A binding site made largely of β-strands poses an awkward chemical problem. A binder has to cover exposed hydrophobic side chains while also satisfying the polar and charged groups among them. The site here belonged to a bacterial Phage-Barnase-EndoU-ColicinE5/D-RelE like nuclease 4 domain-containing protein, and the binder was a 78-residue minibinder. All structures and binding effects described here came from computation, with no measurement behind them.

Target sequence: MPTISNALNAFRKLLDYQYHFAISYSKKMFDILLVFDERDFHHLAGFQYLSDIDIPKSAKQLFCKIDSGKINDNTLSDSVNYLKVNDSYANVKDRIHGLQYLREYIESNNIIFKYVKNMNRYSSIEADFMIKSIVDHKEAYIFIRKRSKSDTYCICSFFVNPGVEYKGVRSYWLYKSKINLLTNTEEVFIDKLNKDAAN

Starting binder sequence: DAAESLARFAARQVKIRIRQGVKFPEDVRTKLASFDGFTAYLVSIDYDRAVAEVEVEDEDGNVVVSRRVYFGSDDDDN

Co-folded model of the target and the binder:
């Protein structure tokens, strides 16, 4: 099974879920609803760096070409930028490989930070918060940002074992849950806001 | 502001729980969450109108935020 197809399949499953977070940063609380959209996949996979090959910008066309095999690991490897470490200090191949496991990194026992751009001057990433996860000795960074004209958030970047350590101001999980949109159920991972009701 | 953030969190939780089939008591205060000396309550729910009221109190019991929560099936009907 091609790695890009596995990554797309894993991402499609996330479209059926949302995550509800509350975090503490400097005595402030932030309410975060993390929402996935088909249009997020292009950027998460790092396809913006593959400018020397023809990759559809529309999610519908992109998914169709991956499903049909017209876009596969070999066609992606034709890009001179496929293995090149870019301004996010990760390469496209490793980003795609990591997307197969994005759910596990989100749901692991991880640490959240308020992202501070000035602490990461070597990177072009702009985000509101950053999640650092370690699973099976792999270190992943998940960057989340509020969507334009919305009260919801998206993952704007995701890297596994980048060539640099991303930094932020340590924040704390107050609440962390996964909402299943198909069944209208919620799985609570962390609840420090209503301990008496939770258990 | 912590109180406003707690109110938003609590309001979203009310919607999530109702969608899950939870039946909150009507006209009975239900503690939803607390943070930094603030406590959020569900103070009333009207299932016929699909509207609930959430209040956040400070440590002294003063209501510092009050928020309506609409939980109807469509986007904001108003």
């Amino acid at each position: 099974m091609p790695t890009i197809s596995n990554a797309l399949n894993a991402f499609r499953k996330l479209l059926d879920y949302q995550y509800h977070f509350a975090i503490s940063y400097s005595k402030k609380m932030f309410d975060i609803l993390l929402v996935f959209d088909e249009r997020d996949f292009h950027h998460l996979a790092g396809f913006q760096y593959l400018s020397d090959i023809d990759i559809p910008k529309s999610a519908k066309q992109l998914f169709c070409k991956i499903d049909s095999g017209k876009i596969n690991d070999n066609t992606l490897s034709d890009s001179v930028n496929y293995l090149k470490v870019n301004d996010s200090y990760a390469n496209v191949k490793d980003r795609i490989h990591g997307l197969q496991y994005l759910r596990e990194y989100i749901e692991s026992n991880n640490i959240i930070f308020k992202y501070v751009k000035n602490m990461n001057r070597y990177s072009s990433i702009e985000a509101d918060f950053m999640i650092k996860s370690i699973v099976d000795h792999k270190e992943a960074y998940i960057f989340i940002r509020k969507r334009s004209k919305s009260d919801t958030y998206c993952i704007c970047s995701f890297f596994v074992n980048p060539g640099v350590e991303y930094k932020g101001v340590r924040s704390y999980w107050l609440y962390k849950s996964k909402i299943n949109l198909l069944t209208n159920t919620e799985e609570v991972f962390i609840d420090k806001l209503n301990k008496d009701a939770a258990n | 502001d912590a109180a406003e953030s707690l109110a938003r969190f609590a309001a979203r939780q009310v919607k999530i729980r109702i969608r899950q089939g939870v039946k909150f008591p009507e006209d009975v205060r239900t503690k939803l969450a607390s943070f930094d000396g603030f406590t959020a309550y569900l103070v009333s729910i009207d299932y016929d109108r699909a509207v609930a009221e959430v209040e956040v109190e400070d440590e002294d019991g003063n209501v510092v935020v009050s928020r309506r929560v609409y939980f109807g099936s469509d986007d904001d009907d108003n």

In the starting model, the binder's first helix lay across the target's strands, while binder residues A33, S34 and F35, on its first strand, met target L193. Each new design was made from the best one so far, called the reference, and compared with it.

Carrying R17S+L32H, the binder formed a predicted interaction that roughly matched that of the starting design. In the helix, binder R17 had made a salt bridge with target E186, whereas serine found no steady partner. Strand position 32 only grazed target N194, as either leucine or histidine. Binder R8 gained contact with target D31, and binder A33 lost contact with target L193. The salt bridge therefore seemed dispensable, although these shifts could have offset its loss. The reference stayed unchanged.

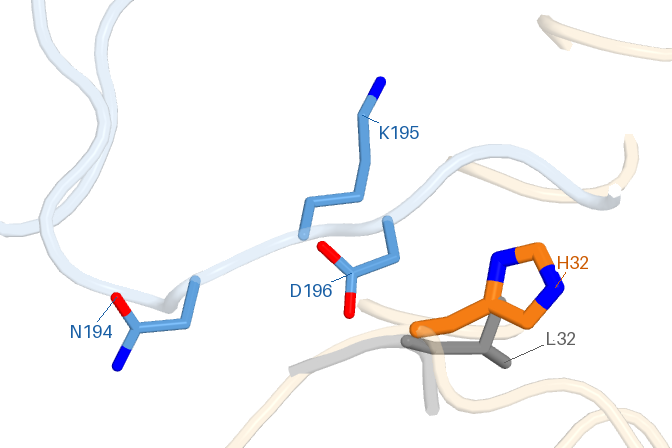
The L32H edit near target N194, K195 and D196, with the old side chain in gray, the new one in orange and target residues in blue. Dashes in these pictures mark polar contacts in a single prediction; some don't hold up in repeat predictions, and the text doesn't count them.

Relative to the reference, F9V+R19F made the binder a far poorer predicted partner. Binder F9 had nestled among target H20, A22, M29, D31, Y175 and L193, while binder R19, farther along the helix, had rested against target N184. The variant could not be placed on the target with confidence, so there were no new contacts to read. Valine is much smaller than phenylalanine and less comfortable in a helix, which made F9V the likelier cause, but R19F could have contributed. Neither edit was kept.

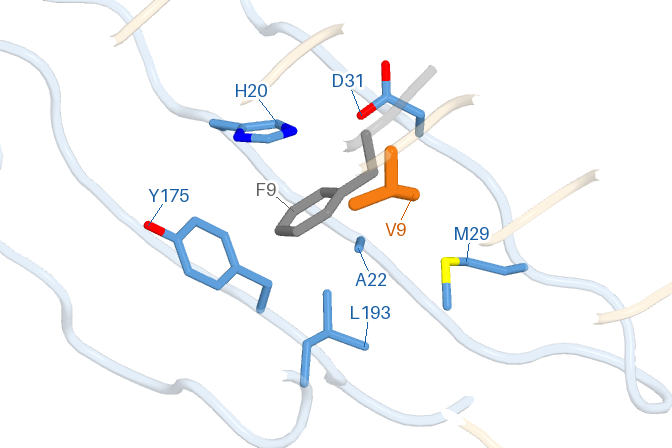
The F9V edit among target H20, A22, M29, D31, Y175 and L193.

According to the prediction, the S5E+L32I variant bound better than the reference. Near the start of the helix, binder S5 had touched target M29 and hydrogen-bonded to its backbone. Glutamate lay against both M29 and F30 of the target and hydrogen-bonded to the backbone of target D31 instead. A longer side chain can bury its carbon stem while its tip reaches a backbone NH, which plausibly helped here. Binder I32 still only brushed target N194. Binder R8 gained contact with target D31, while binder I16 lost contact with target H20. Both edits passed into the new reference.

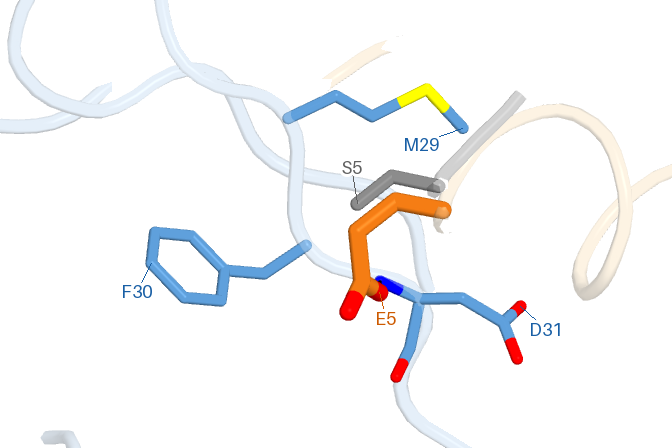
The S5E edit beside target M29, F30 and D31.

Scoring F9L+Q13F suggested far poorer binding. Leucine at binder position 9 retained only target A22 and L193 from the phenylalanine's surroundings. One helical turn away, binder Q13 had hydrogen-bonded to target H20, Y175 and E186. Phenylalanine there leaned on target H20, Y175 and L193, but could make none of those bonds. Binder E5 and R8 also lost their hold on target D31. Moving the aromatic ring along the helix apparently left one site underfilled and the other without a polar partner, and the pair was discarded.

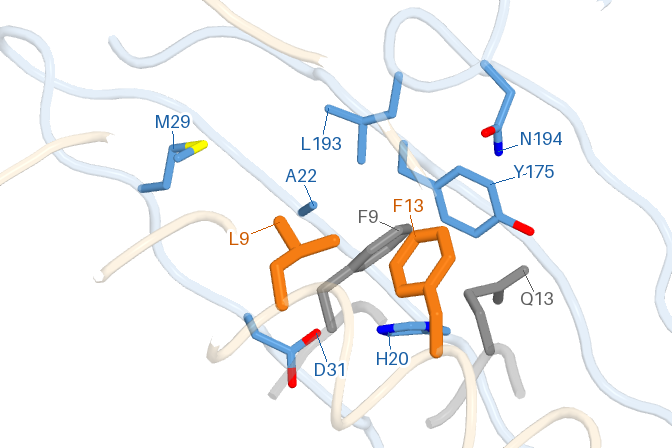
The F9L and Q13F edits, with target residues including H20, A22, Y175 and L193.

Carrying R12K+D76L, the binder formed a stronger predicted interaction than the reference did. Lysine at helix position 12 preserved the arginine's salt bridge with target D31 and its packing against target H20 and L33, but gave up a salt bridge and a backbone hydrogen bond to target D151. In the binder's tail, D76 had lacked a steady partner, whereas leucine reached target L33. Added hydrophobic contact and one less negative charge near an acidic patch could explain the gain, though neither edit was tested alone. This design became the reference.

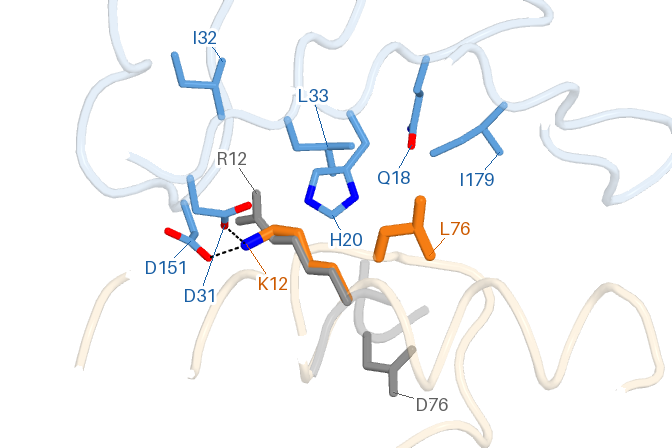
The R12K and D76L edits, with target residues including H20, D31, L33 and D151.

Relative to the reference, E5L+K12I made the binder a much poorer partner in the model. Leucine at binder position 5 lost the backbone hydrogen bond and merely skimmed target M29, F30 and D31. Isoleucine at position 12 kept contact with target H20 but lost target L33 and the salt bridge to target D31. Binder F9 also came away from that aspartate, and binder L76 shifted from target L33 to I179. Both edits removed a polar partner of target D31, a likely reason why extra hydrophobicity did not pay. Neither was retained.

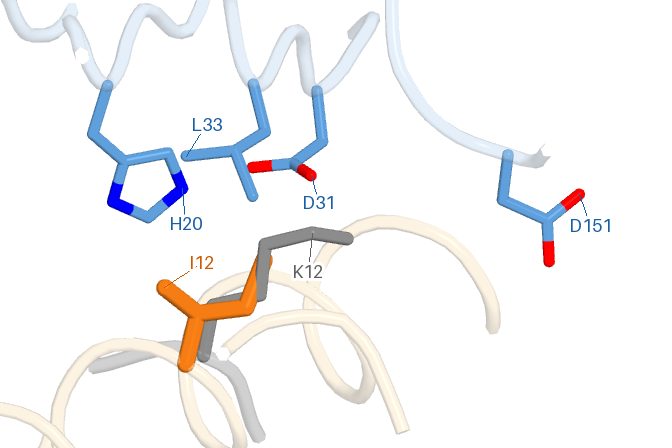
The K12I edit near target H20, D31, L33 and D151.

According to the prediction, the K12R+R17Q variant bound better than the reference. The restored binder R12 kept the salt bridge with target D31 and the contact with target L33. It no longer rested on target H20, but regained its hydrogen bond to the backbone of target D151. Binder R17 by then only grazed target N194, and glutamine had no steady contact. Nearby, binder Q20 settled against target T185 and E186 and hydrogen-bonded to the latter's backbone. Either new hydrogen bond might have helped, so this did not establish arginine as superior to lysine. Both edits were carried forward.

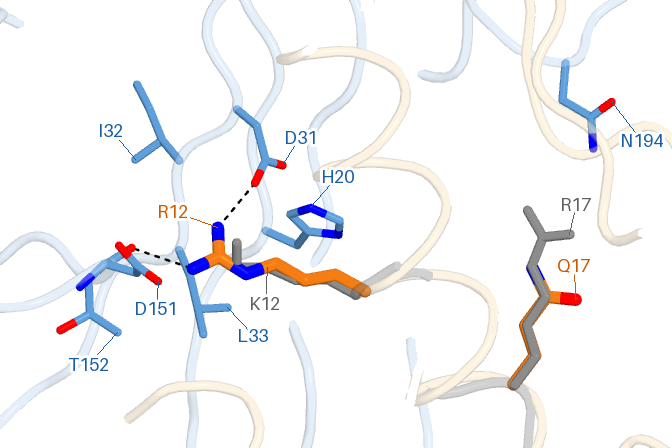
The K12R and R17Q edits, with target residues including D31, L33, D151 and N194.

Scoring Q13R+I18V suggested poorer binding. Arginine at binder position 13 still lay against target H20 and Y175, kept the hydrogen bond to Y175 and formed a salt bridge with target E186. However, it lost glutamine's hydrogen bond to target H20. Binder Q20 also lost its backbone hydrogen bond, and binder R19 left target N184. Helix position 18 had no steady target contact with either side chain. The salt bridge apparently did not repay these losses, and the reference stood.

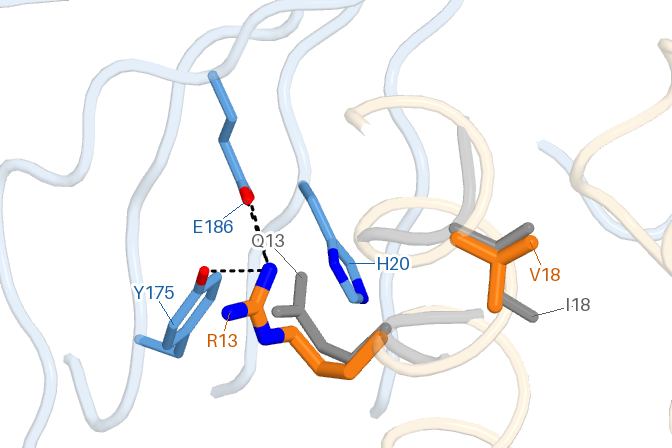
The Q13R and I18V edits, shown with target H20, Y175 and E186.

Carrying R19Y+D77V, the binder formed a weaker predicted interaction than the reference did. Tyrosine at binder position 19 rested on target N184, as arginine had. In the tail, valine replaced an aspartate that sat close to the like-charged target D151, and it touched target T152. Binder Q13 gained a hydrogen bond to target K195, while binder A33 lost target L193. Much of this looked favorable, so the contacts did not readily explain the decline. The edits were dropped.

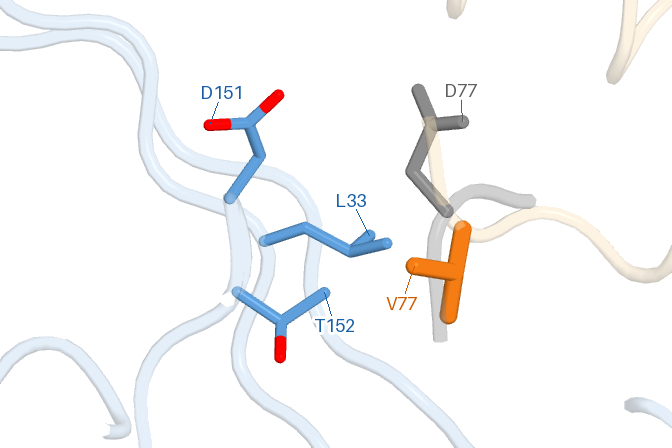
The D77V edit near target L33, D151 and T152.

Relative to the reference, Q13R+V28A made the binder a poorer predicted partner. Binder loop position 28 had no steady target contact before or after. Binder R13 again paired with target E186 and lacked the hydrogen bond to target H20, while binder Q20 lost both its packing and its hydrogen bond at target E186. The longer arginine may have disturbed that neighboring contact. The reference was retained.

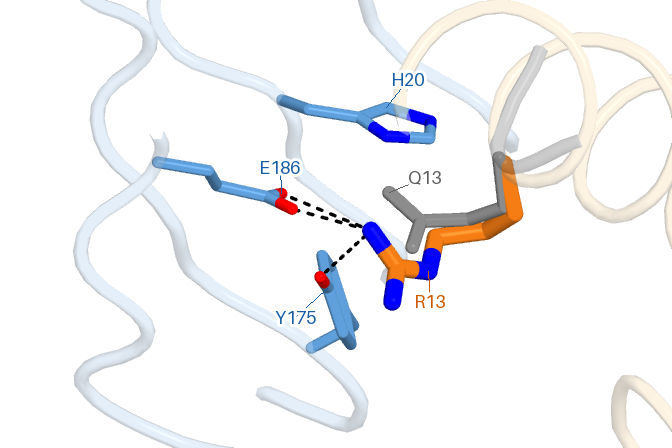
The Q13R edit beside target H20, Y175 and E186.

According to the prediction, the Q13R+K23R variant bound far worse than the reference. Neither lysine nor arginine at binder loop position 23 engaged the target steadily. Binder R13 made the same exchange of bonds, binder Q20 again left target E186, and binder I16 also lost target H20. That extra loss may have mattered, but it did not clearly account for so large a drop. Both edits were set aside.

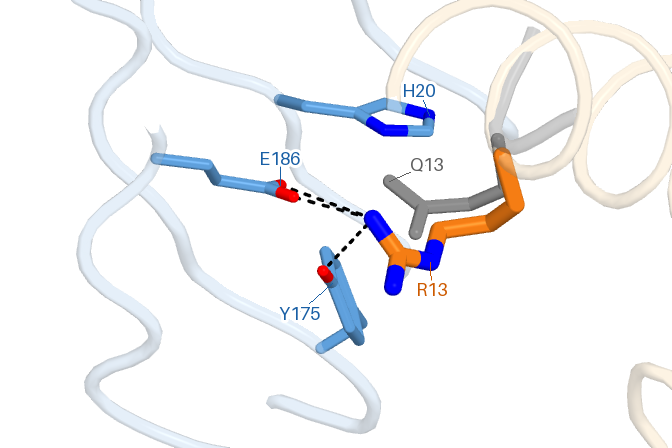
Binder position 13 in the Q13R edit, with target H20, Y175 and E186.

Scoring Q13R+N62D suggested weaker binding. Binder position 62, in a loop, made no steady contact as asparagine or aspartate. Binder R13 once more formed its salt bridge while the hydrogen bond to target H20 and the hold of binder Q20 on target E186 disappeared. The same losses with different companion edits pointed toward Q13R as the cause, and the reference did not change.

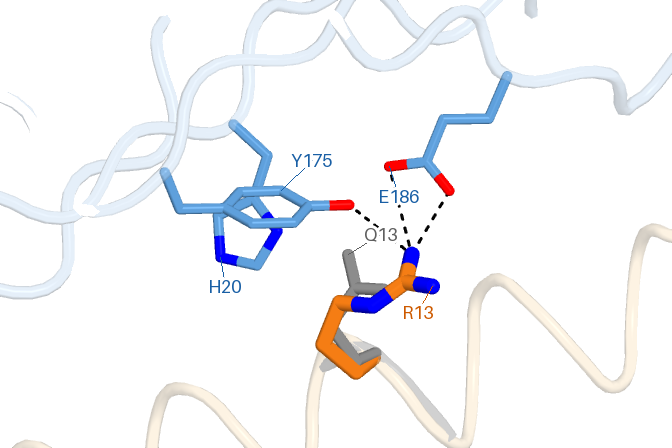
Target H20, Y175 and E186 around the Q13R edit.

Carrying R8H+R12E, the binder formed a far weaker predicted interaction than the reference did. Histidine at helix position 8 kept contact with target D31 and added a hydrogen bond to it. Glutamate at position 12 touched only target H20, giving up the salt bridge with target D31, the packing on target L33 and the bond to the target D151 backbone. Binder Q20 also lost target E186. Removing two positive charges and adding a negative one near these aspartates probably outweighed the new hydrogen bond. The pair was not kept.

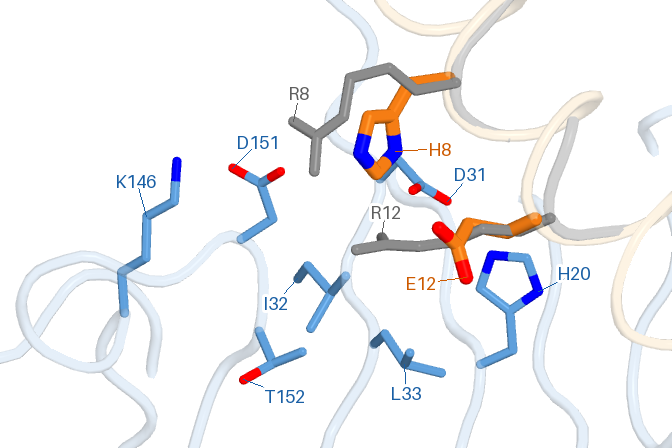
The R8H and R12E edits, with target residues including H20, D31, L33 and D151.

Relative to the reference, Q13R+K31R made the binder a weaker partner in the model. At binder strand position 31, lysine had brushed target N194 and D196, and arginine added only a glancing contact with target A197. Binder R13 formed its usual salt bridge and missed the hydrogen bond to target H20, while binder I16 and Q20 both came away from target E186. Gaining a charge pair again seemed to cost the surrounding fit, and the reference remained.

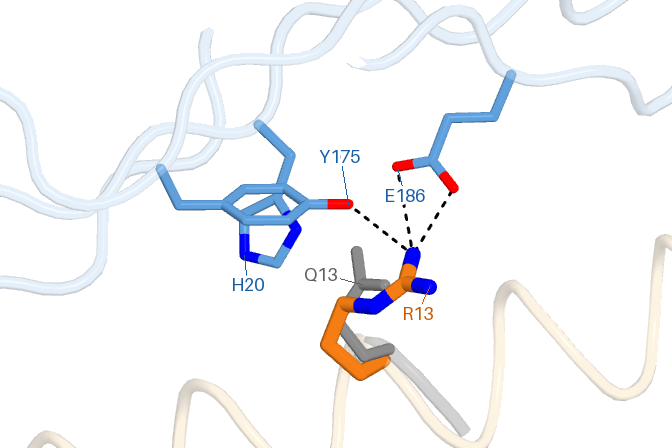
The Q13R edit facing target H20, Y175 and E186.

According to the prediction, the R8K+F9L variant bound far worse than the reference. Binder R8 had lain against target D31, and binder F9 had filled the patch around target A22, M29 and Y175. No reliable binding arrangement emerged for the variant. Since lysine preserved the charge at position 8, loss of the aromatic ring was the more plausible cause, consistent with the other replacements of F9. These edits were also discarded.

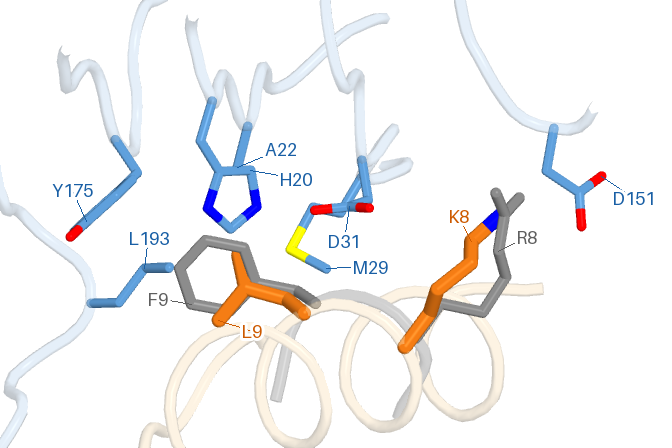
The R8K and F9L edits, with target residues including A22, M29, D31 and Y175.

The best design overall was the reference established by K12R+R17Q. It differed from the start by S5E+R17Q+L32I+D76L, since position 12 had returned to arginine. It was predicted to bind far better than the starting design, with a confidently modelled interface.

Final binder sequence: DAAEELARFAARQVKIQIRQGVKFPEDVRTKIASFDGFTAYLVSIDYDRAVAEVEVEDEDGNVVVSRRVYFGSDDLDN

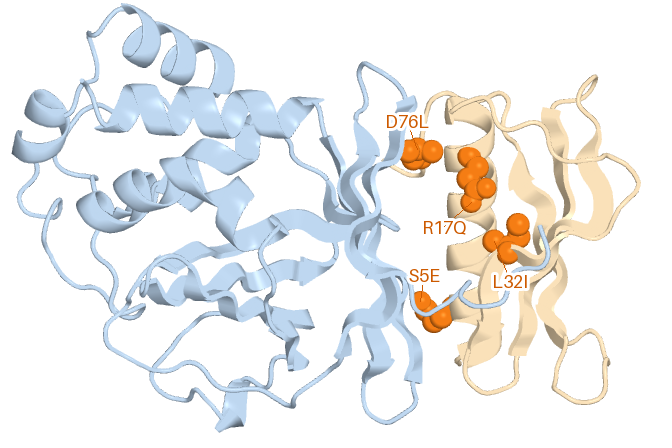
The whole final complex, with the target in pale blue, the binder in pale orange and side chains that differ from the start as orange spheres.

For this target, the predictions favored a helix presenting phenylalanine at binder position 9 to the patch around target A22, M29, Y175 and L193. They favored a positive side chain, arginine or lysine, at position 12 opposite target D31, and glutamate at position 5 reaching that residue's backbone. At position 13 they favored glutamine, whose compact amide could hydrogen-bond to target H20, Y175 and E186 while binder Q20 held the E186 backbone.

Binder L6, R8, I16 and R19 completed the helical face. On the strand, binder S34 paired backbone to backbone with target L193, flanked by A33 and the hydrophobic F35. These supporting positions were tested little or not at all, and the contact between binder L76 and target L33 was not a steady feature of the final model.

The predictions argued against smaller aliphatic residues at position 9, arginine or phenylalanine at 13, an acidic residue at 12, and hydrophobic replacements at 5 and 12 together. Because every design carried paired edits, these preferences remained inferences, best supported at positions 9, 12 and 13, where the pattern recurred.